The target site on the bacterial endolytic peptidoglycan transglycosylase RlpA mixes charged side chains, nonpolar patches and exposed loop backbone. Arginines and lysines are plentiful, with acidic groups among them, so a binder must fit an uneven surface while compensating the polar groups it takes out of water.

Target sequence: MQHIQKGLLLSLCLLLAACSSRYDESHGGSWRGYSETGYASYYADRYHGKKTASGERYRNNLNSAAHMELPFGSMVRVTNLANGKSVVVKVNDRGAFKNGRIIDLSKSAFSTIGNIREGIIKVKIEVL

Starting nanobody (VHH): QVQLQESGGGLVQAGGSLRLSCAASGTISSIYYTGWYRQAPGKERELVASITSSGTINYADSVKGRFTISRDNAKNTVYLQMNSLKPEDTAVYYCAVALWGSDRPLSEFLYWGQGTQVTVSS

Backbone model:
Amino acid sequence: MQHIQKGLLLSLCLLLAACSSRYDESHGGSWRGYSETGYASYYADRYHGKKTASGERYRNNLNSAAHMELPFGSMVRVTNLANGKSVVVKVNDRGAFKNGRIIDLSKSAFSTIGNIREGIIKVKIEVL
Amino acid sequence: QVQLQESGGGLVQAGGSLRLSCAASGTISSIYYTGWYRQAPGKERELVASITSSGTINYADSVKGRFTISRDNAKNTVYLQMNSLKPEDTAVYYCAVALWGSDRPLSEFLYWGQGTQVTVSS
């Protein structure tokens, strides 16, 4: 009873590592090698030129992303699980996503791996 | 739904220290991100430091090693400890927060405090 409840609290942090199933402690114990599966969407055009949480400006034509926790400057490979196409993005923004969405991609990054008309795609992300 | 009160600014000599506080009230259980930003006269607002609810921290390169962001959950307050202050750190410092459930990138959906002046004399 007690170990189950405390295991659930401790495993929130371990669940982040366990949810990443491919997290490798040999990479220094931070984010390098972290992976996650979920949904991606993309920035609306009205965001072009606006400042992100990092202070960098969002540009439709640059490969960037918003992620809930990854450090700003993280380089992330994003793979569309439906077609196997991938793109590398720089995390420069934050977002508190829901309903299984884990990342918002710049318009160019999304267009590289999917069709804008899909709106949302299932992806795997891997921190490089 | 969130109200922010910054405090701790003032006039300090170069090399000195200040501790800024950002006390949050209202729907505080839904805060996921707190950032400290600054704006010097004639310059754009820039990120200084940020912390997420899970504890992920980022610093601007210009402040690494001198500034420390921390959170006191019992007081619903985020602090910016500023050591080894330089005249270049002179600015209005703003606290900003984002809530869970915005479901959009943060670029337009931060709640901002009114700011606190920090002046570092040489």

Residues are numbered sequentially along each chain, not by an antibody scheme. All structures and binding effects here are computed, and none has been measured in a laboratory. Each round is compared with the parent sequence, the best design up to that point, and substitutions carry forward only where stated.

## Round 1: Tyr33Met

Tyr33Met, in CDR1, scores below the starting sequence. The tyrosine rests against target Ala53 and Arg94, whereas the methionine variant cannot be placed reliably. A flexible chain may be a poor substitute for a flat ring against the arginine.

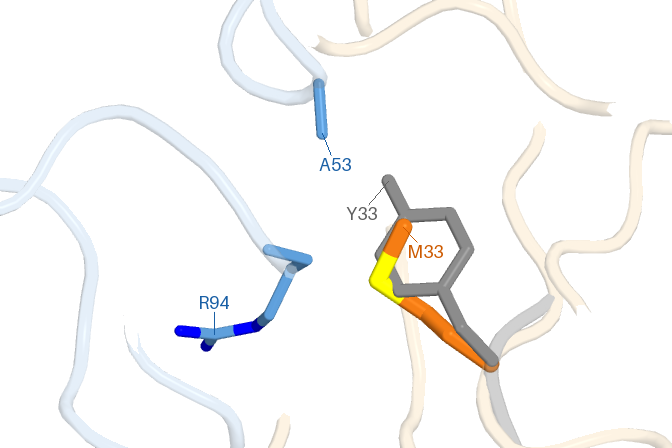
Tyr33Met laid onto the parent pose near target Ala53 and Arg94, with the old side chain gray, the new one orange and target residues blue. Each close-up shows one of several predicted models, with close polar atoms joined by dashes; some don't hold up in repeat predictions, and the text doesn't count them.

## Round 2: Asn58Asp/Ser102Thr

Asn58Asp/Ser102Thr is predicted to improve binding and becomes the parent sequence. In CDR2, Asp58 keeps the packing and backbone hydrogen bond to target Phe72, adding contact with Pro71 and a salt bridge to Arg94. CDR3 position 102 only grazes target Ala96 with either side chain. The salt bridge is a plausible cause, but neither substitution is tested alone.

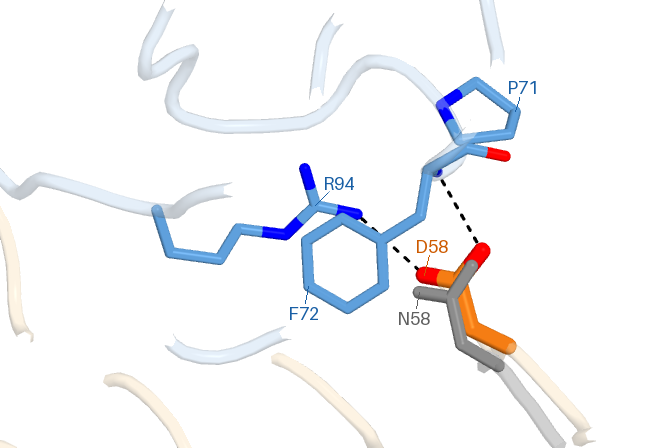
Asn58Asp with target Pro71, Phe72 and Arg94.

## Round 3: Tyr33Leu

With Tyr33Leu, predicted binding is much weaker. The parent's ring lies against target Arg94, and the variant has no dependable pose. Hydrophobic bulk alone seems insufficient here.

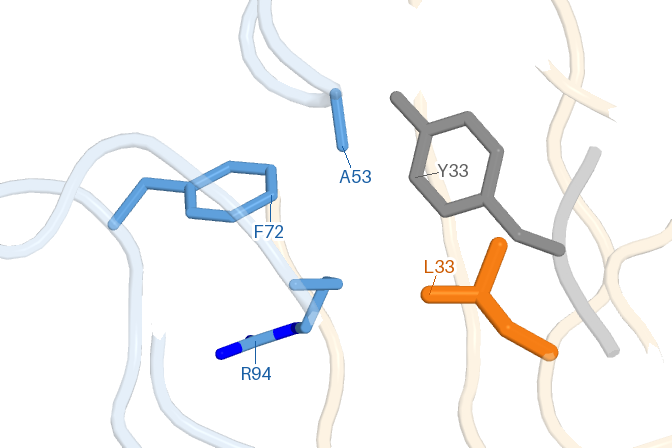
Tyr33Leu with target Ala53, Phe72 and Arg94.

## Round 4: Tyr32Asn

Tyr32Asn scores far below the parent sequence. This CDR1 tyrosine hydrogen-bonds to the backbone of target Met68 and lies across Met68, Arg94, Gly95 and Ala96. The variant's placement is uncertain, but asparagine is probably too small to span both target loops.

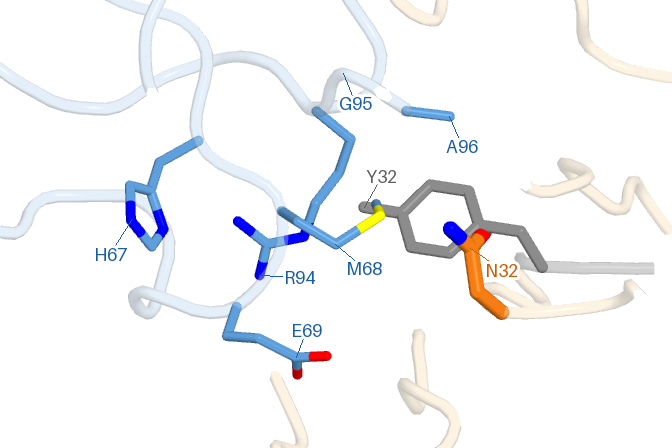
Tyr32Asn with target Met68, Arg94, Gly95 and Ala96.

## Round 5: Arg104Gln

Predicted binding is stronger with Arg104Gln, which is carried forward. The CDR3 arginine sits near the like charge of target Arg46, while glutamine hydrogen-bonds to both Arg46 and Tyr47 in that helix. The gain likely comes from exchanging repulsion for neutral polar contacts.

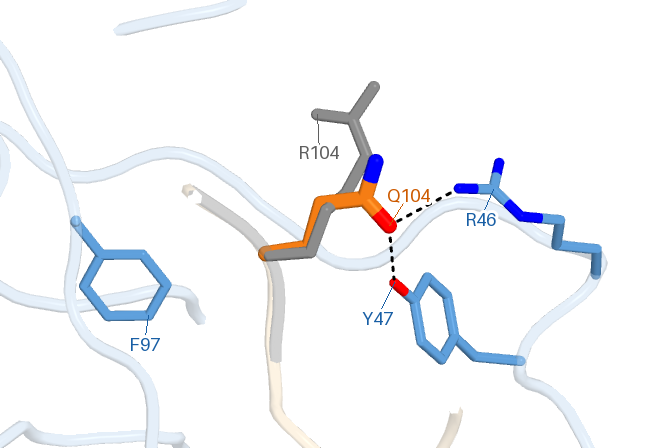
Arg104Gln with target Arg46, Tyr47 and Phe97.

## Round 6: Tyr33Phe/Thr56Tyr

Tyr33Phe/Thr56Tyr is predicted to impair binding severely. In the parent, Tyr33 touches target Arg94, and Thr56 in CDR2 hydrogen-bonds to the side chain and backbone of target Glu69. No trustworthy pose emerges for the variant. A bulky ring may not fit where threonine does, though this round cannot separate the substitutions.

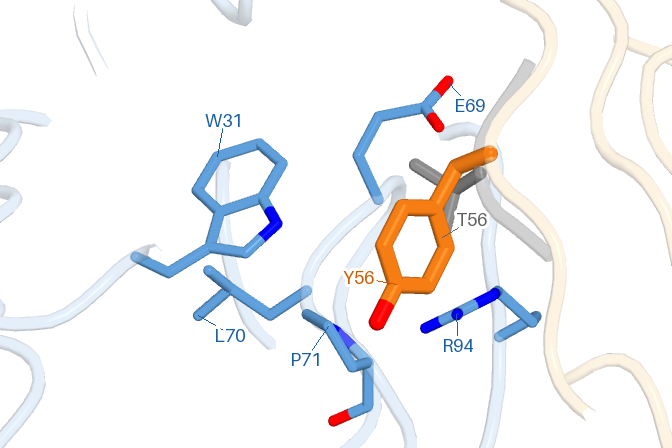
Thr56Tyr laid onto the parent pose near target Trp31, Glu69 and Pro71.

## Round 7: Ser107Gly

Ser107Gly scores about level with the parent sequence and is not kept. The CDR3 serine leans on target Tyr47, while glycine only brushes target Lys51, Thr52, Ala53 and Asp93. The serine side chain appears to contribute little.

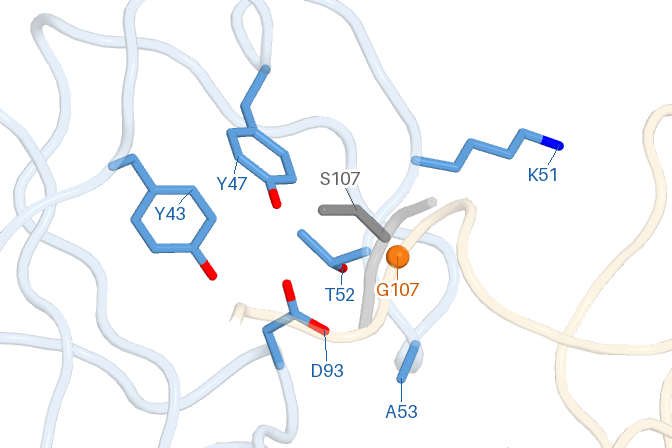
Ser107Gly with target Tyr47, Lys51, Thr52, Ala53 and Asp93.

## Round 8: Ser54Gly

Ser54Gly scores above the parent sequence and is retained. This CDR2 position still hydrogen-bonds to target Glu69, now through its backbone instead of a hydroxyl. Glycine may let the loop settle more easily around the glutamate, although the contacts alone do not explain the gain.

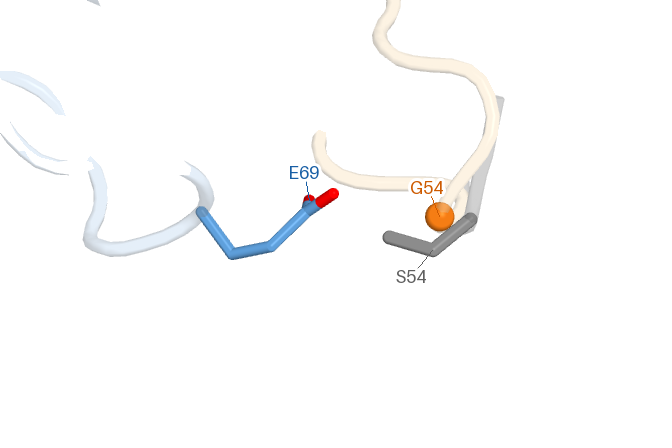
Ser54Gly with target Glu69.

## Round 9: Tyr32Asn/Thr102Ser

Predicted binding is far weaker for Tyr32Asn/Thr102Ser. Of the tyrosine's target contacts, Asn32 keeps only Ala96, which position 102 continues to graze. Binder Gly101 and Asp103 also lose backbone hydrogen bonds to target Lys98 and Ala96, respectively. Round 4 suggests that Tyr32Asn is enough to explain the loss.

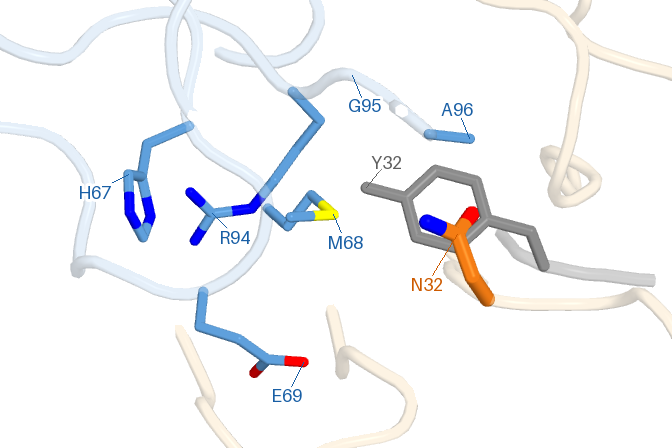
Tyr32Asn with target Met68, Arg94, Gly95 and Ala96.

## Round 10: Tyr33Phe

Tyr33Phe leaves predicted binding essentially unchanged, and the parent keeps tyrosine. Both rings rest on target Arg94. Given the methionine and leucine results, the ring seems important and its hydroxyl dispensable. This also points to Thr56Tyr as the likely problem in round 6.

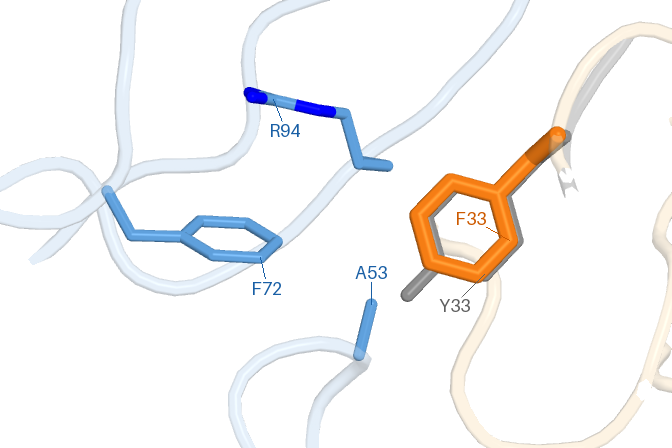
Tyr33Phe with target Ala53, Phe72 and Arg94.

## Round 11: Tyr33Phe/Asp103Gly

Tyr33Phe/Asp103Gly scores below the parent sequence. Phe33 still meets target Arg94 and adds Ala53. In CDR3, Asp103 forms a salt bridge with target Arg101 and hydrogen bonds with Ala96, Lys98 and Arg101, but glycine makes no lasting contact. Since Tyr33Phe alone is neutral, losing this network probably explains the drop, despite new contacts by neighboring binder residues.

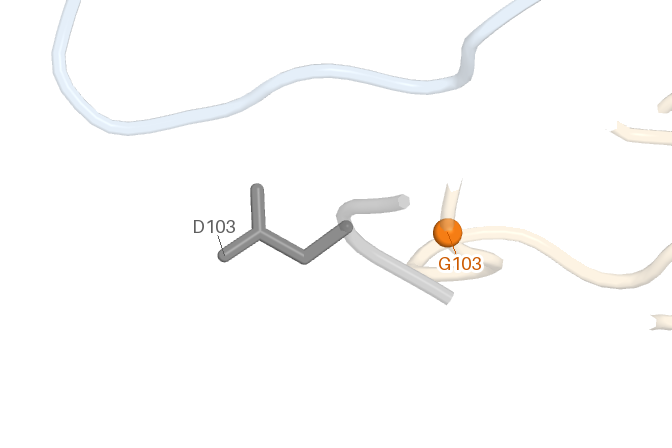
Asp103Gly with the parent laid onto the new pose and no target residue close enough to draw.

## Round 12: Asp103Gln

Asp103Gln is predicted to impair binding greatly. The aspartate's network with target Ala96, Lys98 and Arg101 disappears, the binder shifts, and glutamine merely skims target Tyr47. A longer, neutral side chain apparently cannot anchor this loop, even though it is polar.

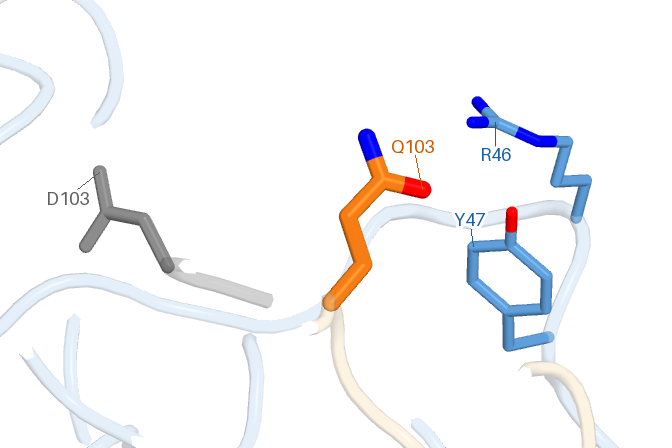
Asp103Gln near target Arg46 and Tyr47, with the parent laid onto the new pose.

## Round 13: Gly54Asn/Gln104Asp

Gly54Asn/Gln104Asp scores far below the parent sequence. Asn54 replaces glycine's backbone bond to target Glu69 with a side-chain bond and packing. Binder Asp104 trades hydrogen bonds to target Arg46 and Tyr47 for a salt bridge to Arg46, and binder Ser107 loses contact with Tyr47. These changes do not readily explain so large a loss, and neither substitution can be singled out.

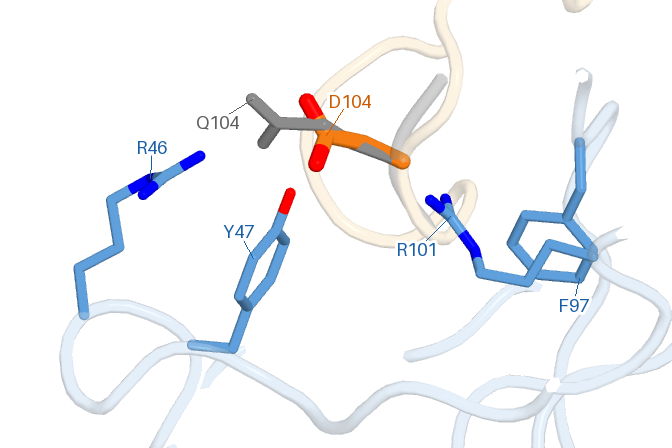
Gln104Asp with target Arg46, Tyr47, Phe97 and Arg101.

## Round 14: Tyr32Phe/Glu108Asp

With Tyr32Phe/Glu108Asp, predicted binding is weaker. Phe32 preserves the ring's packing but lacks the hydroxyl that bonds to the backbone of target Met68. In CDR3, the shorter Asp108 keeps the salt bridge to target Lys50 but loses the one to Arg46. Either loss, or both, could be responsible.

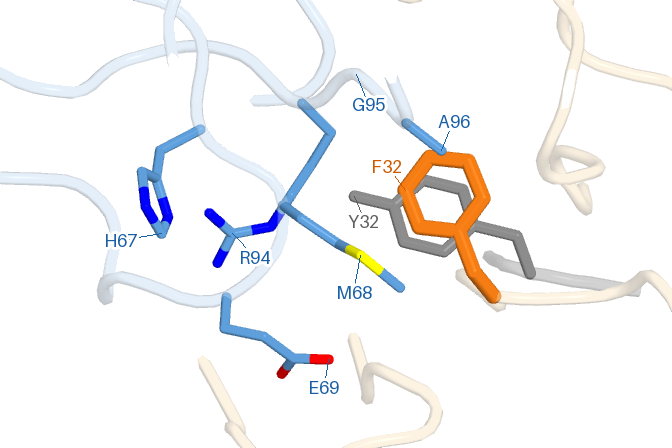
Tyr32Phe with target Met68, Arg94, Gly95 and Ala96.

## Round 15: Asp58Leu

Asp58Leu is predicted to impair binding. Leucine sits against target Pro71 and Phe72 but gives up the hydrogen bond to the Phe72 backbone and the salt bridge to Arg94. Nonpolar contact seems unable to repay those polar interactions.

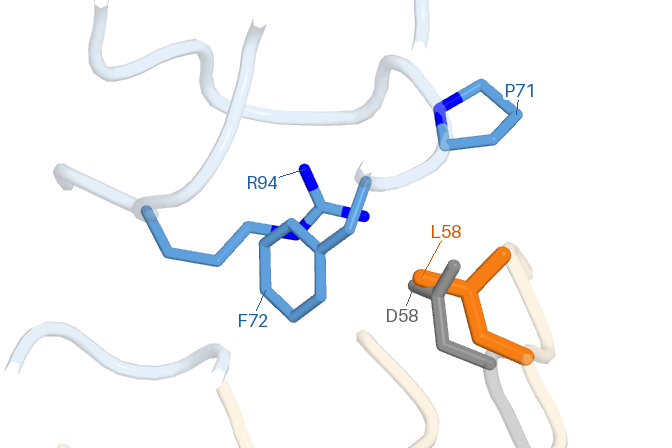
Asp58Leu with target Pro71, Phe72 and Arg94.

## Round 16: Glu108Gln

Glu108Gln scores about the same as the parent sequence and is not adopted. Salt bridges to target Arg46 and Lys50 give way to packing against Tyr47. The bridges may bring little net benefit, or the new packing may offset their loss.

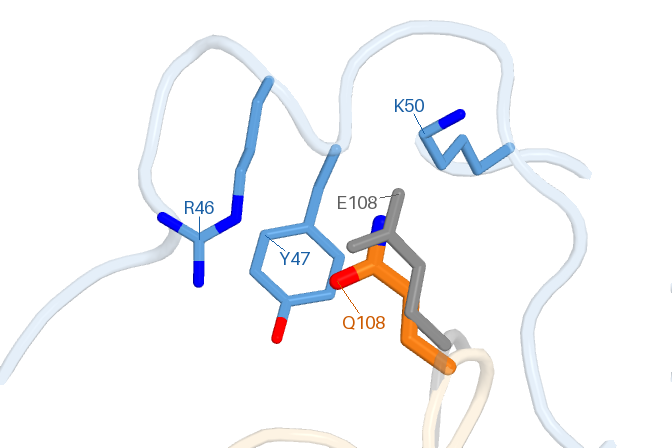
Glu108Gln with target Arg46, Tyr47 and Lys50.

## Round 17: Thr56Lys

Thr56Lys makes predicted binding much weaker. Lysine touches target His3, Glu69 and Pro71, but loses threonine's hydrogen bonds to Glu69 and forms no salt bridge in return. Together with round 6, this suggests that a compact, well-placed hydroxyl matters more here than bulk or opposite charge.

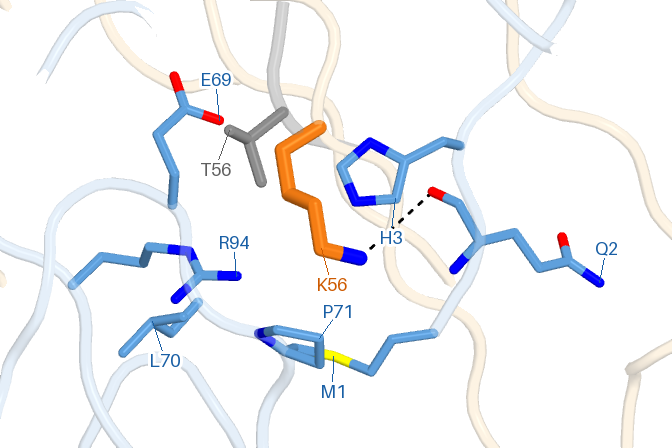
Thr56Lys with target His3, Glu69 and Pro71.

## What this target wants

The best design is the parent sequence established in round 8. It carries Ser54Gly/Asn58Asp/Ser102Thr/Arg104Gln, scores far above the start and has a confidently modelled interface.

Final sequence: QVQLQESGGGLVQAGGSLRLSCAASGTISSIYYTGWYRQAPGKERELVASITSGGTIDYADSVKGRFTISRDNAKNTVYLQMNSLKPEDTAVYYCAVALWGTDQPLSEFLYWGQGTQVTVSS

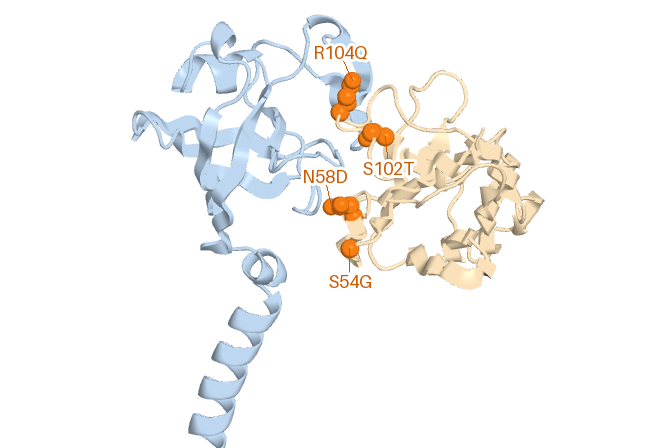
The final complex, with the target pale blue, the binder pale orange and side chains that differ from the start as orange spheres.

The predictions favor aromatic rings in CDR1: tyrosine at 32 to span target Met68 and the Arg94 to Ala96 loop, and tyrosine or phenylalanine at 33 against Arg94. In CDR2, they favor Gly54 and Thr56 as compact hydrogen-bond partners for target Glu69, and Asp58 to engage target Arg94 and the Phe72 backbone. In CDR3, they favor Asp103 as the anchor to the target's Ala96 to Arg101 loop, and neutral Gln104 beside target Arg46 and Tyr47. Binder positions 107 and 108 tolerate glycine and glutamine, respectively.

On the binder, the predictions argue against removing either CDR1 ring, placing long or bulky residues at 56, making 58 nonpolar, replacing Asp103 or keeping arginine at 104. Charge pairing alone is an unreliable guide to predicted binding here, and side-chain shape and hydrogen bonds to the target backbone deserve equal attention.